Target, an SCP-2 sterol transfer family protein from Leptospira: MEADNMINSTILECLTLFQEKVNENPRMKTLLKNWNPIILVESNDLNDKYFLTIKDTRIVDIQNNYSEDINHLIHLRANSENIVSVFSGKLNPANAFLNGTLEVFAQEKDQIKLDAISLVLWGI

Starting binder, a nanobody numbered sequentially along its chain: QVQLQESGGGLVQAGGSLRLSCAASGRTSSINAMGWFRQAPGKEREFVAAILWIVDYTKYVDSVKGRFTISRDNSKNTVYLEMNSLKPEDTAVYYCGALRLLPSLILLLEGYDYWGQGTQVTVSS

Backbone model:
């Protein structure tokens, strides 16, 4: 693999592992019940965008494009390093939000649920 | 806007048990987690246990695992800390906290928006 391919896929690899952790955790059946957002993860240094589709208490899809209207959008933005750190459980998302290294464009009810996912997965 | 009232503290011999209660009143629908912290003489306030509303999740500091149990009643306005096999080092003022917005800060003082006044627990040798 060339280094450029590894760099460009680092966020996608991290999000794919995150998807696996969410989808294998039985506590997500309660936490994600009746909650069907599209989560946009945007790197502000690479200008990459990834759309996570949540449906049926799982992350069912990760795409780098999304052309349909989105009724329930949650938007997360950070540099690529902080995205990887948050989605791998190495950086507490609440701390990152409070200090501005992670931008969260969401209603409070959605932010609470996002933050609870991190807690359930990693206990941080 | 939310008031917390602890009860159940007291003096107990080592090996004994106590049950702490924390009753929340006011705008309790905004609470998403509650936790217990303690402060021993000359020490900083430390995390003991917490319980999250939105999912059945509990967390304990290692020194109390297997001895302490956090629970909540069906109304979700009262949490309990069952403390068994108490040791002199458990002596502290126990504080109840309530968290509104950021569950991932459940282990940290800074994550809690409301606090009770504390209840003294004293474990004698």
């Amino acid at each position: 693999m060339e280094a450029d391919n590894m760099i460009n896929s680092t966020i996608l690899e991290c999000l794919t592992l995150f998807q696996e952790k969410v989808n294998e955790n039985p506590r997500m059946k309660t936490l994600l019940k009746n909650w069907n957002p599209i989560i946009l993860v945007e790197s502000n240094d690479l200008n990459d965008k990834y759309f996570l589709t949540i449906k049926d208490t799982r992350i069912v899809d990760i795409q780098n494009n999304y052309s349909e209207d989105i009724n329930h959008l949650i938007h997360l933005r950070a540099n690529s390093e902080n995205i990887v750190s948050v989605f791998s459980g190495k950086l507490n998302p609440a701390n990152a939000f409070l200090n501005g290294t992670l931008e969260v464009f969401a209603q409070e009810k959605d932010q609470i649920k996002l933050d609870a996912i991190s807690l359930v997965l990693w206990g941080i | 806007q939310v008031q917390l009232q602890e009860s159940g503290g007291g003096l107990v011999q080592a090996g004994g048990s106590l049950r702490l209660s924390c009753a929340a009143s006011g705008r309790t629908s905004s609470i998403n987690a509650m936790g217990w912290f303690r402060q021993a003489p000359g020490k900083e306030r430390e995390f003991v246990a917490a319980i999250l509303w939105i999912v059945d999740y509990t967390k304990y500091v290692d020194s109390v695992k297997g001895r302490f149990t956090i629970s909540r009643d069906n109304s979700k306005n009262t949490v309990y800390l069952e403390m068994n096999s108490l040791k002199p080092e458990d002596t502290a003022v126990y504080y109840c906290g309530a968290l509104r917005l950021l569950p991932s800060l459940i282990l940290l003082l800074e994550g809690y928006d409301y606090w009770g006044q504390g209840t003294q627990v004293t474990v004698s040798s």

The site is mostly helical. The target offers nonpolar side chains such as L31, A94, L98, I112, L119 and V120, interspersed with charged R27, E108 and D115, while N92 and I124 lie in loops. The binder approaches mainly through CDR2 (I54 to Y57) and CDR3 (R100 to L107). All structures and binding outcomes here are computed, not measured.

## Round 1: positions 102 to 104

Due to L102W+P103R+S104A, the predicted interaction is badly undermined. In the baseline, L102 rests against target A94 and L98, P103 lies on I112 and D115, and S104 hydrogen bonds to N92 and D115. The variant cannot be placed reliably. Added bulk and the lost serine hydroxyl are both plausible causes, so the starting design stays.

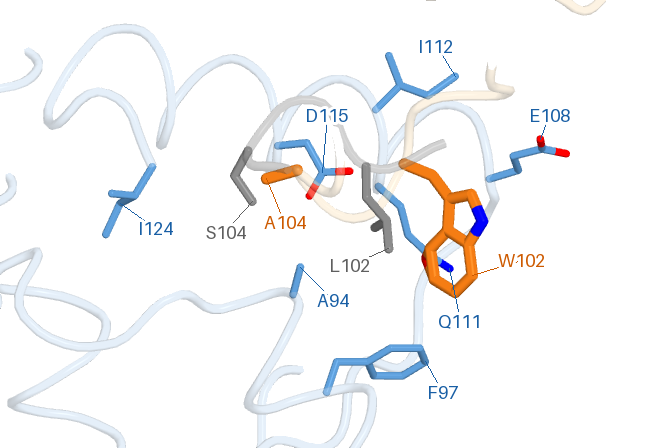
L102W and S104A near target A94, F97 and D115, with old side chains gray, new ones orange and target residues blue. Only one of the repeated predictions is pictured each time, with dashes for its possible hydrogen bonds; the text follows the consensus of the predictions, so the two can differ.

## Round 2: positions 55, 57 and 107

V55F+Y57F+L107P is predicted to destabilize the complex. The original residues contact target V120, L119 and I124, respectively. The substitutions enlarge a side chain, remove a hydroxyl and restrict the CDR3 backbone, but with no trustworthy pose I can't say which matters.

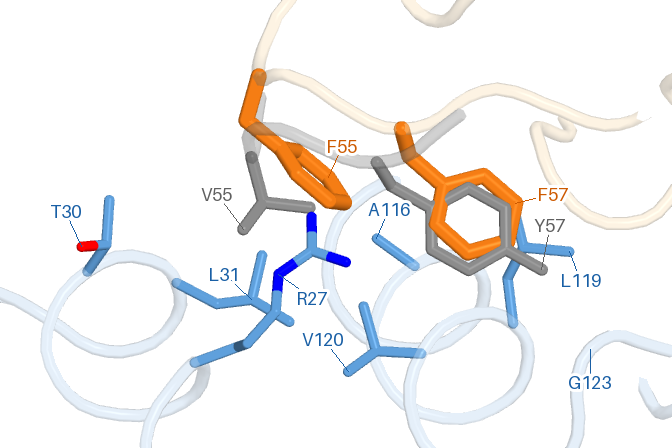
V55F and Y57F with target R27, L119 and V120.

## Round 3: positions 57, 104 and 107

In the Y57W+S104V+L107Y variant, predicted recognition of the target is much poorer. Larger aromatics replace the residues against target L119 and I124, and valine cannot make the side-chain hydrogen bonds of S104. No dependable pose emerges to separate these effects.

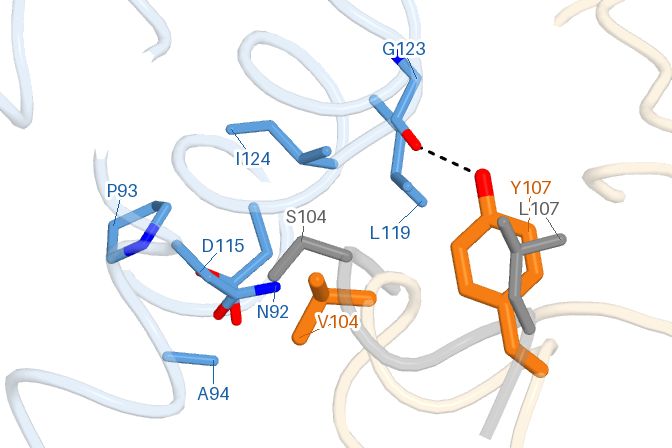
S104V and L107Y with target N92, D115 and I124.

## Round 4: position 101

With L101F on the binder, predicted affinity rises sharply over the baseline. Leucine touches target E108 and I112, and phenylalanine keeps both while reaching Q111. The broad ring probably covers the nonpolar parts of these side chains better.

Elsewhere, target L98 trades binder L102 for L105, binder I54 shifts from target K113 to A116, and binder N32 loosens from I112. L101F becomes the baseline.

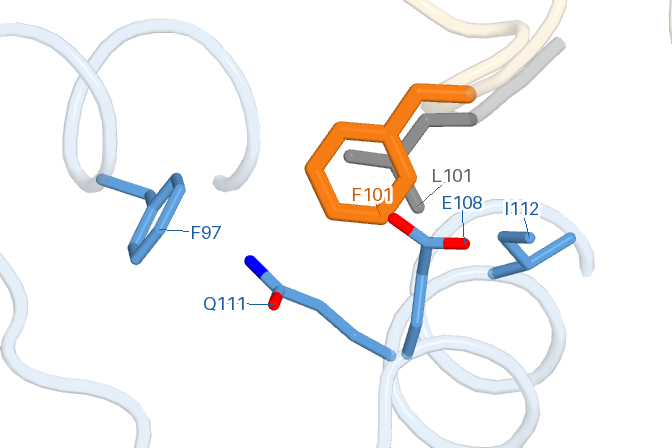
L101F with target E108, Q111 and I112.

## Round 5: position 103

Modeling suggests that, upon P103F, the binder loses much of its affinity. The proline now sits against target D115 and L119, and the variant has no credible placement. Proline is compact and constrains the backbone, so phenylalanine may both crowd the helix and loosen the loop.

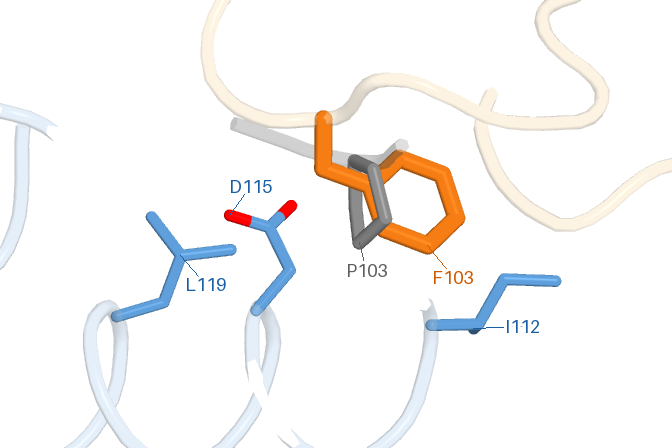
P103F, laid onto the earlier design's pose, with target I112, D115 and L119.

## Round 6: position 104

Due to S104K, the modeled interaction is severely weakened. Serine hydrogen bonds to target D115 through both side chain and backbone. Lysine could in principle pair with that aspartate, yet the binder finds no convincing pose. The spot likely needs a short polar group more than an opposite charge.

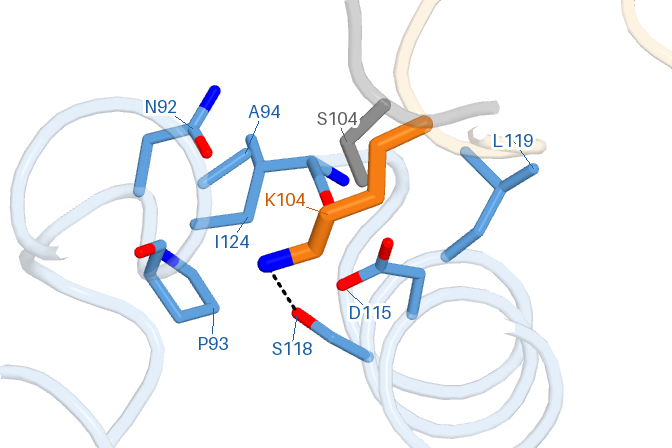
S104K with target N92, D115 and S118.

## Round 7: positions 54, 56 and 100

The computed outcome of I54Y+D56Y+R100K is a strongly destabilized complex. In the baseline, I54 contacts target L31 and A116, D56 has a backbone hydrogen bond with R27, and R100 forms a salt bridge with E108. The tyrosines add bulk, and lysine keeps the charge with a different geometry. The pose is too uncertain to assign blame.

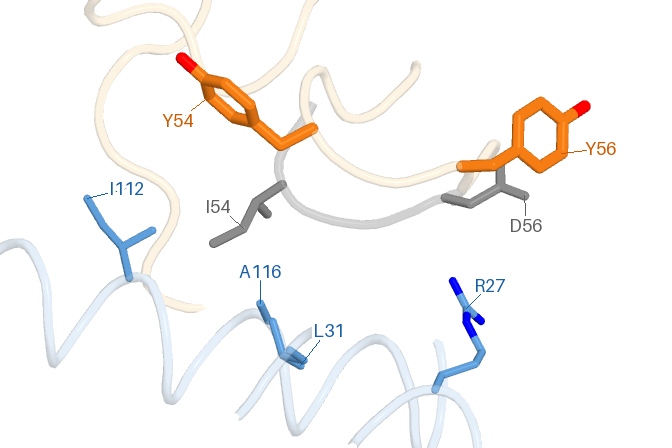
I54Y and D56Y, laid onto the earlier design's pose, with target R27, L31 and A116.

## Round 8: positions 32, 100 and 101

In the N32M+R100N+F101R variant, predicted recognition is far poorer. N32, in CDR1, only grazes target I112, so I suspect the other substitutions, which remove the R100 salt bridge and the ring against target E108, Q111 and I112. Nothing suggests that arginine at 101 compensates, since no reliable pose forms.

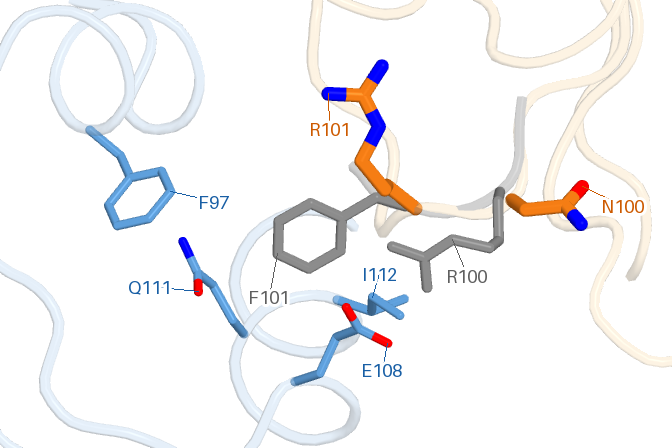
F101R and R100N, laid onto the earlier design's pose, with target E108, Q111 and I112.

## Round 9: positions 102 and 108

With L102F+L108Q, predicted affinity increases relative to the baseline. L102 contacts target A94, Q111 and D115; phenylalanine gives up Q111 and adds F97 and L98, a nonpolar patch well suited to a ring. Binder residue 108 stays peripheral, brushing target N95 and now N92. L102F is the likelier contributor, though it is not tested alone.

Binder P103 also gains target I112 and A116, and Y57 gains R27 but loses G123. Binder I54 and V55 slip off A116 and V120, respectively. Both substitutions carry forward.

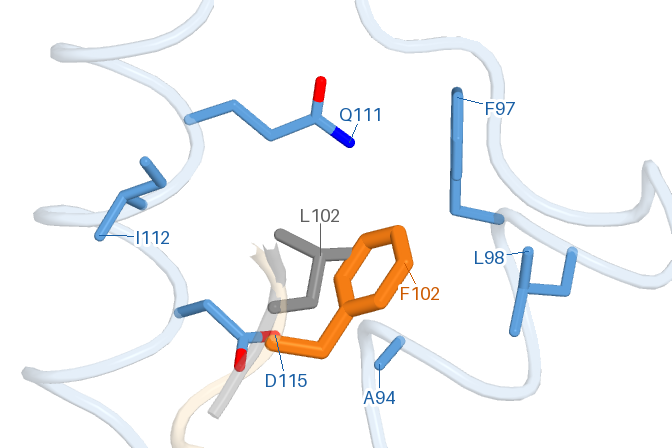
L102F with target A94, F97 and L98.

## Round 10: positions 54, 57 and 103

Modeling suggests that I54E+Y57F+P103F costs the binder a great deal of affinity. Beforehand, I54 contacts target L31 and K113, Y57 spans R27, L119 and V120, and P103 nestles against I112, D115 and A116. The variant's placement is unresolved. P103F is already damaging alone in round 5, so this says little about the other substitutions.

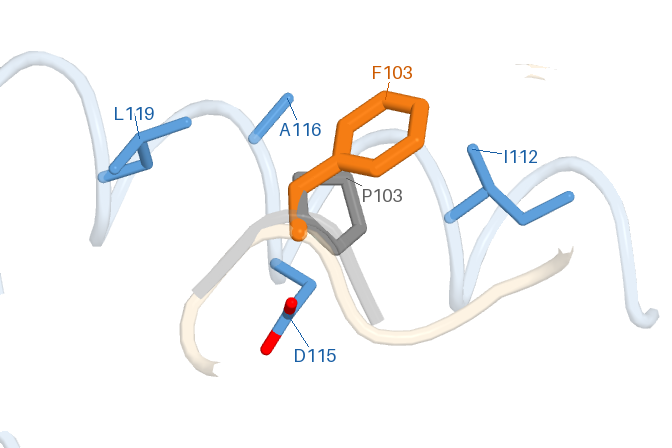
P103F with target I112, D115, A116 and L119.

## Round 11: position 109

With L109P, the predicted interaction is essentially undisturbed. Neither leucine nor proline makes lasting contact with the target, and CDR3 apparently tolerates a stiffer backbone here. The baseline keeps L109.

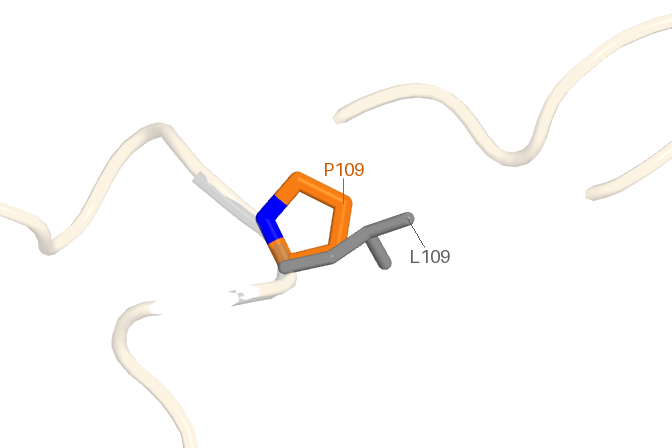
L109P, with no target residue close enough to be drawn.

## Round 12: positions 57 and 105

Y57G+L105M destabilizes the modeled complex. Glycine loses the tyrosine's contacts with target L119 and V120 and only skims R27. Methionine keeps the leucine's contact with target A94 and adds L98, while binder I54 and V55 regain A116 and V120. The missing ring probably outweighs these gains, and the baseline stands.

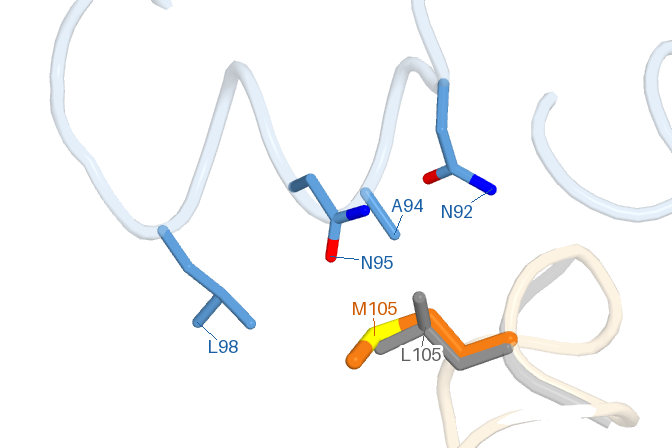
L105M with target A94, N95 and L98.

## Round 13: positions 102, 103 and 105

In the F102M+P103A+L105Q variant, computed recognition is much poorer, and the binder has no well-defined position. The substitutions remove the ring against target F97 and L98, free the backbone beside D115, and put a polar amide where leucine meets A94. Any of these could contribute.

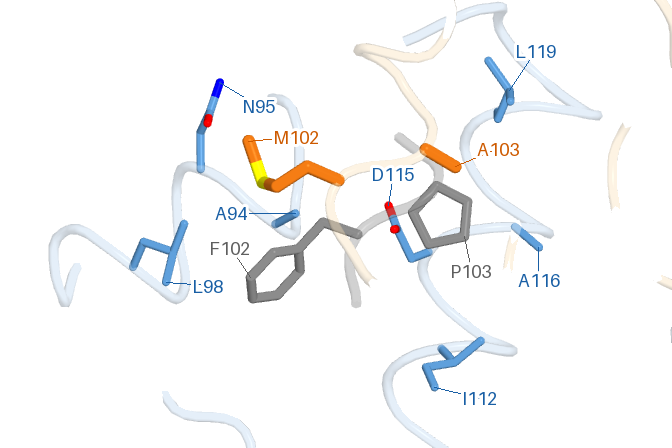
F102M and P103A with target A94, L98, I112 and D115.

## Round 14: positions 54, 107 and 109

With I54R+L107G+L109P, predicted affinity improves on the baseline. Residue 54 gives up target L31 and K113 and only brushes T30. Glycine drops the faint contacts of L107 with target G123 and I124, and residue 109 remains off the interface.

The new contact is elsewhere: binder K59 hydrogen bonds to the backbone of target G123. Removing the leucine may make room for it, but the substituted residues' own contacts don't explain the gain. All three carry forward.

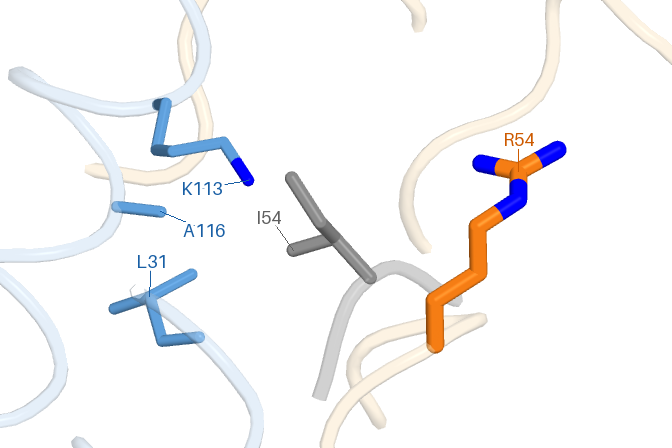
I54R with target L31, K113 and A116.

## Round 15: positions 102 and 106

Modeling suggests that, upon F102W+I106G, the binder loses substantial affinity. It also adopts a different pose. Tryptophan leaves target A94, F97 and L98 and only grazes L73, while glycine loses the isoleucine's contact with L119. Tryptophan may be too large here, consistent with round 1, but neither round isolates it.

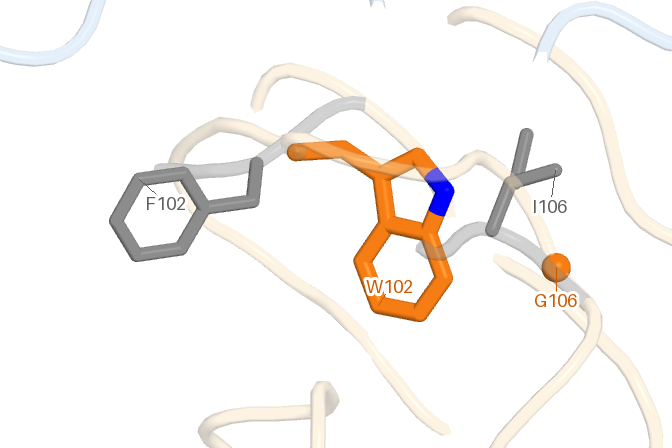
F102W and I106G, with the old binder laid onto the new pose and no target residue close enough to be drawn.

## The resulting design

The best design comes from round 14 and carries I54R+L101F+L102F+L107G+L108Q+L109P. It is predicted to bind far better than the start, with a confidently modeled interface.

Its sequence: QVQLQESGGGLVQAGGSLRLSCAASGRTSSINAMGWFRQAPGKEREFVAAILWRVDYTKYVDSVKGRFTISRDNSKNTVYLEMNSLKPEDTAVYYCGALRFFPSLIGQPEGYDYWGQGTQVTVSS

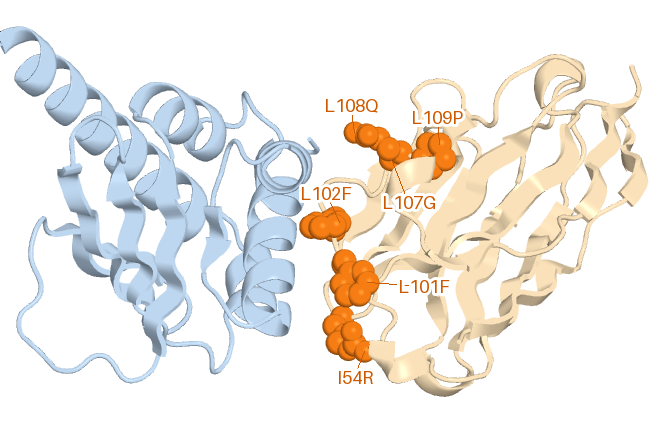
The whole final complex, target pale blue and binder pale orange, with side chains that differ from the start as orange spheres.

The predictions favor a CDR3 with aromatic rings beside a compact, polar turn. Phenylalanine suits position 101, against target E108, and has the clearest support of any substitution. It also appears to suit 102, against A94, F97 and L98. Keep proline at 103 against target I112, D115 and A116, and serine at 104 to hydrogen bond with N92 and D115. Aliphatic L105 and I106 cover target A94 and L119.

In CDR2, the models favor Y57, which lies across target R27, L119 and V120 and hydrogen bonds to the L119 backbone. Nonpolar L52 and V55 support it, along with hydrogen bonds from D56 to target R27 and from K59 to G123. Binder positions 54 and 107 to 109 contribute little direct contact in the final model.

Avoid P103F and S104K, each strongly unfavorable alone in the predictions. Tryptophan at 102, glycine at 57 or 106, and replacing R100 also look risky, although that evidence comes only from combined substitutions.